Researcher: The target is nucleoid-associated protein MARTH_orf159 from Metamycoplasma arthritidis: MNINEMLKKAKRLQAEMEVEEKEIAKKEFVVKKQGIKVVMLGTRKIKTIEISPALIDPEDPELVQDLVMLAINEAIDIIDEEYDELGDKYSNTSI

The starting antibody Fv, numbered sequentially along each chain, heavy (HC) and light (LC), is: VH: QVQLVQSGAEVKKPGSSVKVSCKASGGTINDYFVHWVRQAPGQGLEWIGRIIPILDRTNYNQKFKGRATITADKSTSTAYMELSSLRSEDTAVYYCARTTDDGVFYFEYWGQGTLVTVSS VL: QIQLTQSPSSLSASVGDRVTITCSASSSISALYWYQQKPGKAPKAWIYYASNLESGVPSRFSGSGSGTDYTLTISSLQPEDFATYYCQQGDRPPLTFGGGTKVEIK

Predicted complex (target, then binder):
């Protein structure tokens, strides 16, 4: 394989990866944690947060805060895994 | 399907303590509320407290404050309820129960129960 | 705390009878649940949010109510329905149960 053929292959793989990245960015990722529902886009922008009224307790306000944090961080971890799997796919198909 | 399996029956003397276990199989308890409920012979149901293991946050019925301790081991998906300073009126079947995503304080899954008998 | 009063505490009925059990809360609630318990067994989840039947619960069961007054109705009692029924509020700790209604065969 000459150097010009290697450069063409690298450009095609980069373009394919960019298309797949854009598809992940459009996806909605839903996480539910005990009355918390977070919808996050693949861009990691939060679309919605829903909180069950049953979690509202003036004597324990930190519970809802901690559950929201867990749900958001889980959504971020799921999205990170999607991009990591994409990166692995194109590392295994490297030039 | 989640199944909750509790430890076996216990006979205790007044003034002692008991620790009941509740192990999940076919699922996890770690990010769900786990509740403890008891039932004295021929009587109704009484809520003791709950834990959400991943946060290690507990809440207790005031009636049991200072006597009940609810803990969990996330690595084994097991919850525990310890009741100290036992009295004869603590004789009951002790249940663990887990919620679902939609039923924050709704007891979807129940353990089989653990009979604790307190007698002198 | 929120007290739940069930009525009646017990009843005797025949197969085919219509049975109504009431649960009254000491203050307005929105999360009311029902459990069925047979002797020597753990309670079973039965009705959630006042009117939604748990999976596997026969359609002869129904629940209704809001605020402070709730009912569980069995339209045509069957032999397997003889049990004790408990209501439970899920609005705020401490979580509380009604005293139970024992449905016995006549």

Modeller: All structures and binding effects discussed here are predictions, not measurements.

Researcher: HC Asp101 makes a backbone hydrogen bond with target Gly35. What does HC D101M do?

Modeller: It is predicted to improve binding and joins the parent sequence. Methionine keeps that bond, adds a backbone bond to target Gln34 and lies against target Lys32 and Lys33. Covering the lysines' hydrocarbon stems probably outweighs losses elsewhere, including HC Asp31's salt bridge to target Lys33.

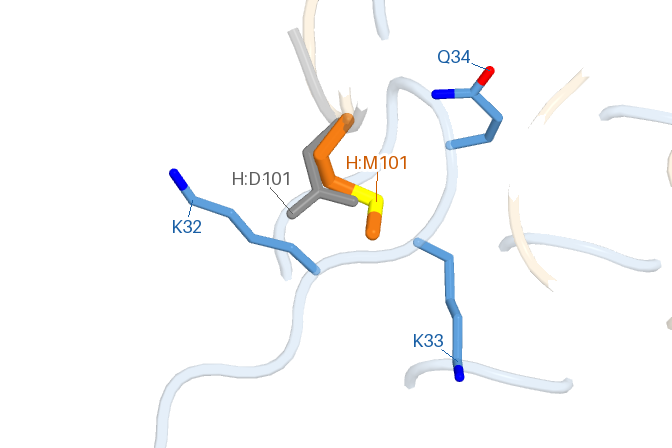
HC D101M is shown with the old side chain gray, the new one orange, and target Lys32, Lys33 and Gln34 blue. Only one of the repeated predictions is pictured each time, with dashes for its possible hydrogen bonds; the text follows the consensus of the predictions, so the two can differ.

Researcher: HC Val104 touches target Gln34 and Leu55. How does HC V104P fare?

Modeller: The calculation disfavors it. Proline touches the same residues, but HC Met101 loses contact with target Lys33, so the ring may distort the loop.

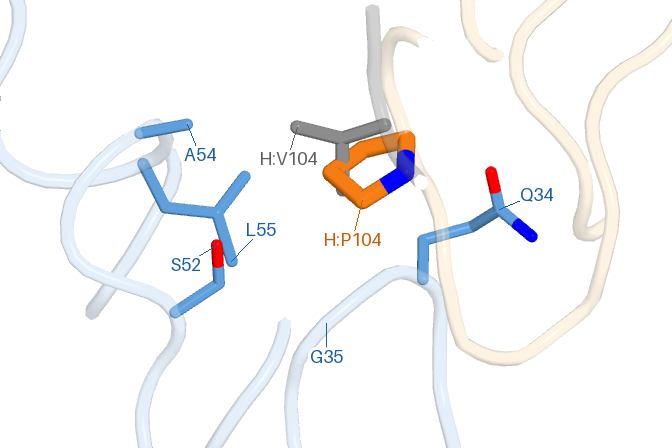
HC V104P is shown near target Gln34, Ala54 and Leu55.

Researcher: HC Tyr32 only grazes target Gln34. What about HC Y32S?

Modeller: It is far inferior by the score, and no reliable bound structure emerges. So slight a contact cannot explain that; perhaps the aromatic ring supports the antibody's own loops.

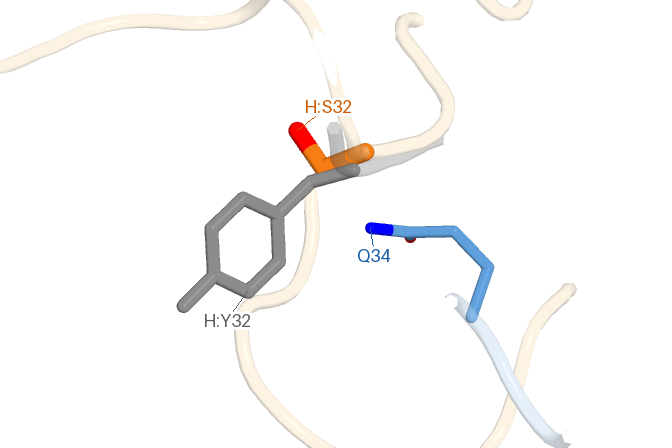
HC Y32S is shown beside target Gln34.

Researcher: HC Phe105 rests on target Ala54. What happens with HC F105V?

Modeller: Predicted binding is about unchanged, so the parent sequence stays. Valine still reaches target Ala54, suggesting that this contact needs no large ring, while hydrogen bonds around target Gln34 rearrange.

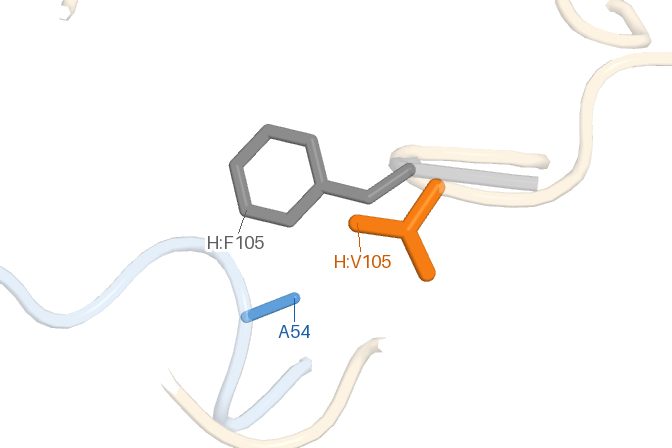
HC F105V is shown beside target Ala54.

Researcher: HC Thr99 hydrogen-bonds to target Gln34. And HC T99P?

Modeller: That design is predicted to bind more tightly and becomes the parent sequence. Proline gives up the bond and hardly meets target Gln34, so contacts do not explain the gain. It may steady a useful loop shape.

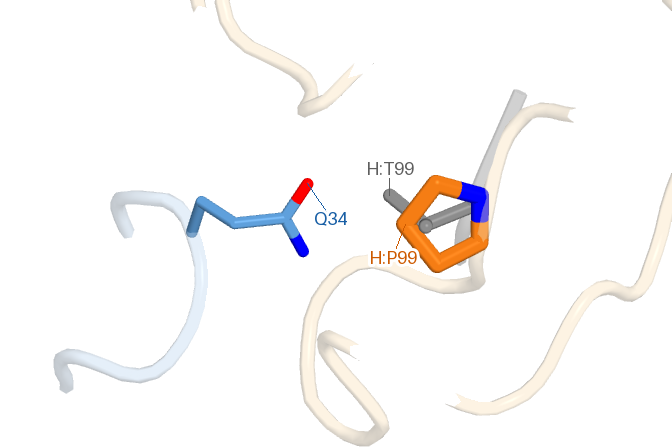
HC T99P is shown beside target Gln34.

Researcher: HC Phe33 contacts target Gln34, Leu55 and Leu63, and its backbone bonds to that glutamine. What does HC F33Q do?

Modeller: It is predicted to impair binding greatly, leaving no dependable placement on the target. A polar amide is probably a poor substitute for a ring against two leucines.

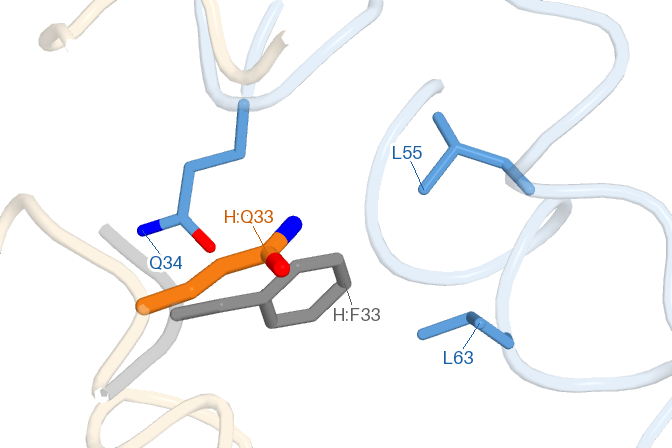
HC F33Q is shown with target Gln34, Leu55 and Leu63.

Researcher: HC Arg57 forms salt bridges with target Asp60, Glu62 and Asp66 and touches target Leu63. How about HC R57N?

Modeller: The two are about level by the score, and arginine stays. Asparagine retains only the leucine contact. The bridges may gain little over leaving those charges in water.

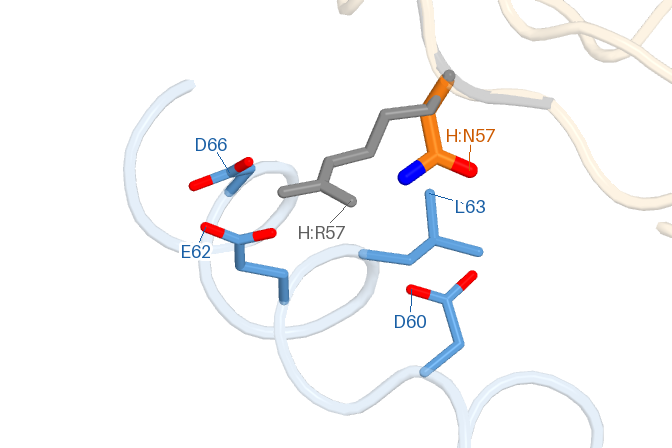
HC R57N is shown with target Asp60, Glu62, Leu63 and Asp66.

Researcher: HC Arg50 pairs with target Asp60, HC Met101 contacts target Lys32 through Gly35, and HC Val104 touches target Gln34. What of HC R50F, M101F and V104Q together?

Modeller: The combination is predicted to bind more weakly. HC Phe50 trades the salt bridge for contact with target Leu63, HC Phe101 loses target Lys33 and Gly35, and HC Gln104 bonds to target Ser52. The losses may outweigh the gains, but no single edit can be blamed.

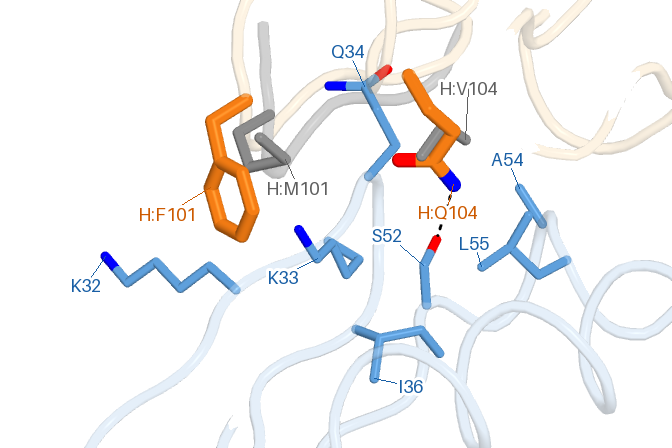
HC M101F and V104Q are shown near target Lys32, Lys33, Gln34 and Ser52.

Researcher: With HC Val104 still against target Gln34, what does HC V104M do?

Modeller: Predicted binding hardly moves, so valine remains. Methionine also reaches target Gly35, Ala54 and Leu55, but HC Met101 loses its backbone bond to that glycine, possibly cancelling the benefit.

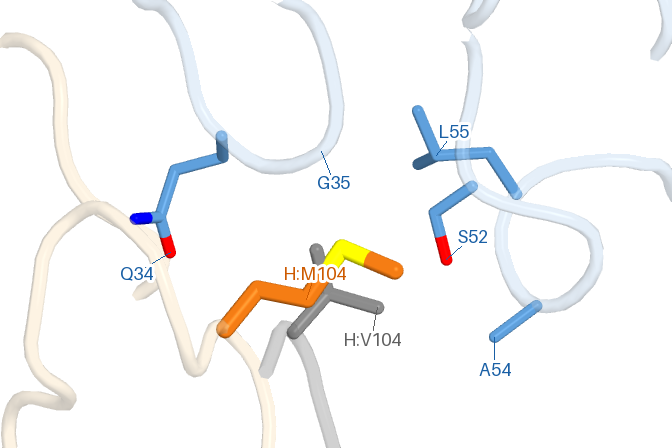
HC V104M is shown with target Gln34, Gly35, Ala54 and Leu55.

Researcher: HC Pro99 just brushes target Gln34. How does HC P99E compare?

Modeller: It is inferior by the score. Glutamate makes fuller contact there, but HC Met101 loses both backbone bonds and HC Arg50 its salt bridge. That fits the idea that proline organizes the loop.

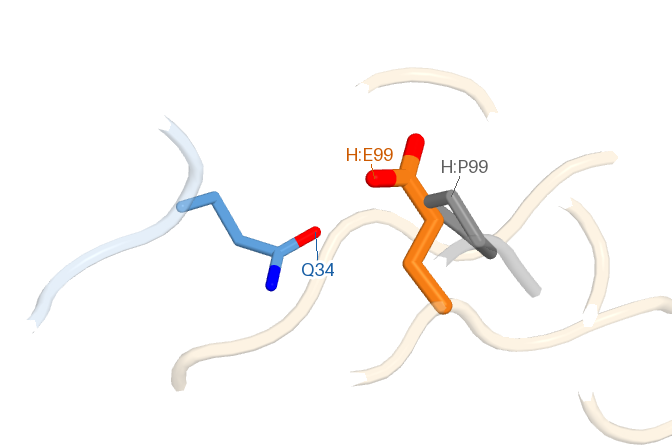
HC P99E is shown beside target Gln34.

Researcher: HC Phe33 sits against target Gln34, Leu55 and Leu63, HC Ile52 skims target Gln34, Leu63 and Leu67, and HC Arg57 holds its three salt bridges. What about HC F33V, I52W and R57H?

Modeller: Together they are disfavored by the calculation. HC Val33 loses both leucines, while HC Trp52 reaches all three. HC His57 hydrogen-bonds to target Asp60, and the salt bridges from HC positions 50 and 57 disappear. Tryptophan may not make up for the missing phenylalanine, though the effects cannot be separated.

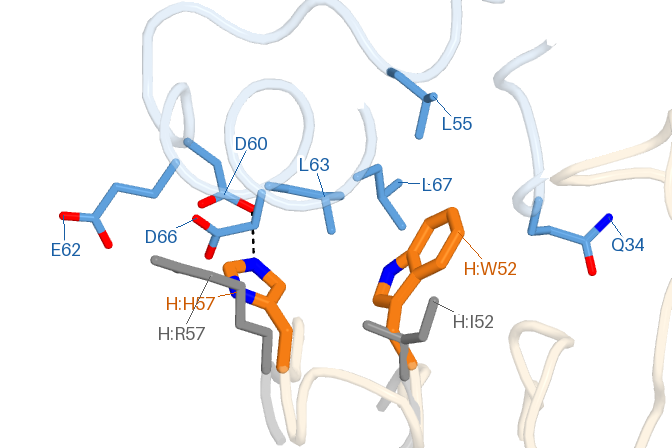
HC R57H and I52W are shown near target Leu55, Asp60, Leu63 and Leu67.

Researcher: HC Asn59 and LC Pro93 have no lasting target contact, and HC Phe105 touches target Ala54. What do HC N59H, HC F105N and LC P93R do?

Modeller: This design is superior by the score, and all three enter the parent sequence. HC His59 hydrogen-bonds to target Asp60, which loses its bridge to HC Arg50. LC Arg93 forms salt bridges with target Asp57 and Glu59, while HC Asn105 scarcely reaches target Ala54. Complementing the acidic loop plausibly helps, but the credit belongs to the set.

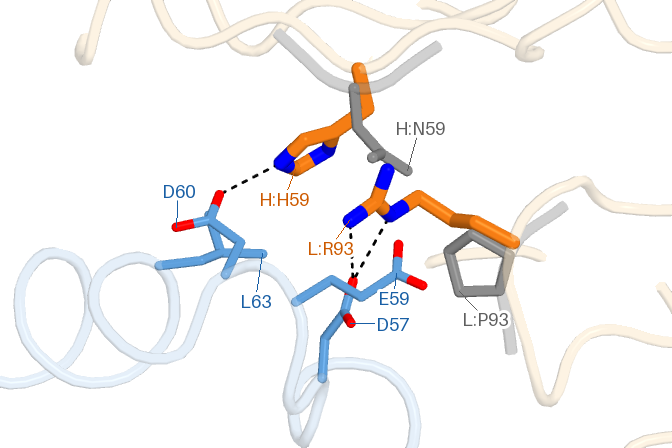
LC P93R and HC N59H are shown with target Asp57, Glu59 and Asp60.

Researcher: HC Val104 now contacts target Gln34, Ala54 and Leu55, while HC Asn105 and LC Gly90 graze that alanine. How do HC V104N, HC N105D and LC G90L fare?

Modeller: They are predicted to impair binding. HC Asp105 bonds to target Gln34 and Ser52, but HC Asn104 keeps little contact, LC Leu90 adds little, and HC Met101 leaves both target lysines. Lost nonpolar contact may outweigh the new bonds.

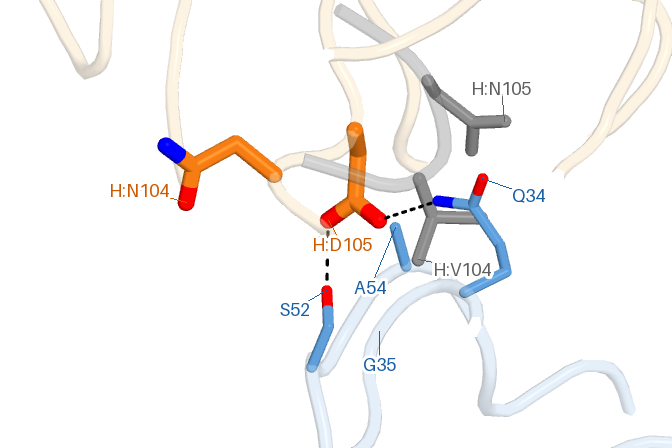
HC V104N and N105D are shown near target Gln34, Ser52 and Ala54, with the old binder overlaid on the new pose.

Researcher: HC Met101 lies along target Lys32 and Lys33, with backbone bonds to target Gln34 and Gly35. What does the reversal HC M101D do here?

Modeller: The design is predicted to bind more weakly. Aspartate keeps both bonds but loses the lysine contacts, although HC Asp31 regains its salt bridge. This suggests that methionine's side chain itself contributes.

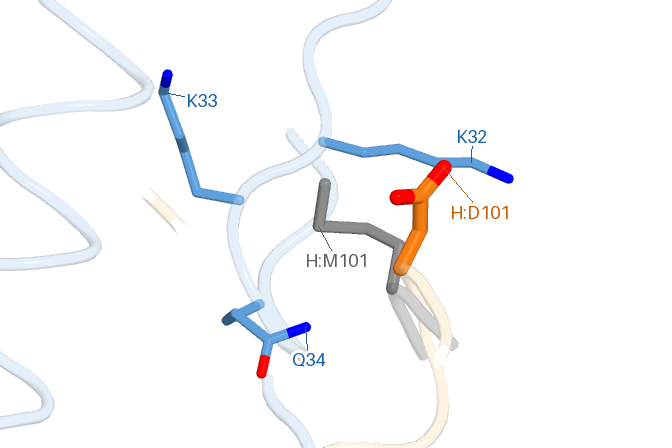
HC M101D is shown with target Lys32, Lys33 and Gln34.

Researcher: HC Pro99 and Asn105 lightly touch target Gln34 and Ala54, respectively, and LC Arg93 pairs with target Asp57 and Glu59. What about HC P99V, HC N105F and LC R93P?

Modeller: The calculation strongly disfavors them. HC Phe105 restores the alanine contact and HC Val99 stays peripheral, but both LC salt bridges vanish, as does HC His59's bond to target Asp60. Releasing the acidic loop probably matters, though losing HC Pro99 may too.

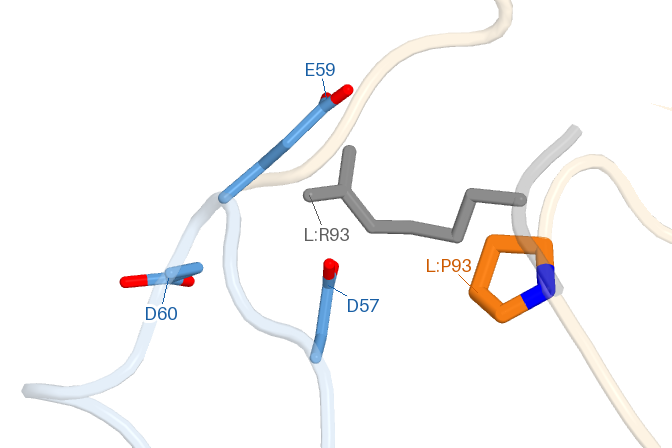
LC R93P is shown with target Asp57, Glu59 and Asp60.

Researcher: Which design is best overall?

Modeller: The one carrying HC N59H, T99P, D101M and F105N with LC P93R. It is predicted to bind much more tightly than the start, with moderate confidence in its interface: VH: QVQLVQSGAEVKKPGSSVKVSCKASGGTINDYFVHWVRQAPGQGLEWIGRIIPILDRTHYNQKFKGRATITADKSTSTAYMELSSLRSEDTAVYYCARPTMDGVNYFEYWGQGTLVTVSS VL: QIQLTQSPSSLSASVGDRVTITCSASSSISALYWYQQKPGKAPKAWIYYASNLESGVPSRFSGSGSGTDYTLTISSLQPEDFATYYCQQGDRRPLTFGGGTKVEIK

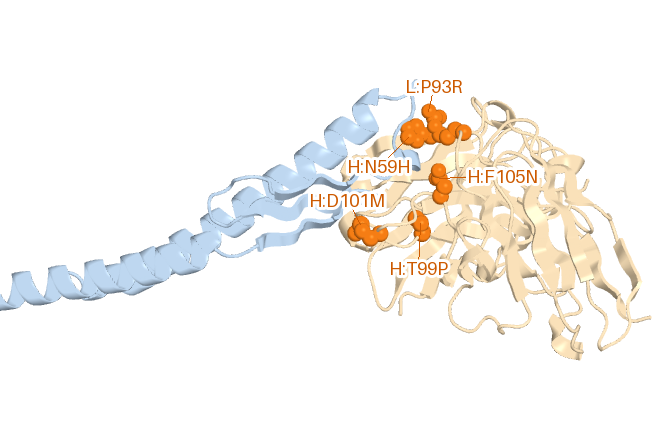
The final complex is shown with the target pale blue, the binder pale orange and the changed side chains as orange spheres.

Researcher: What does this target want from a binder?

Modeller: The predictions favor methionine at HC 101 against target Lys32 and Lys33, backbone bonds to target Gln34 and Gly35, and proline at HC 99. Nonpolar side chains cover the target's leucines: HC Phe33, Ile54, Leu55 and Val104. As part of a set, LC Arg93 and HC His59 offer the target's acidic loop a positive charge and a hydrogen bond.

HC 57 and 105 tolerate smaller residues, and HC 104 tolerates methionine. The predictions argue against replacing the rings at HC 32 or 33 with smaller polar groups, placing acids at HC 99 or 101, or putting proline at HC 104.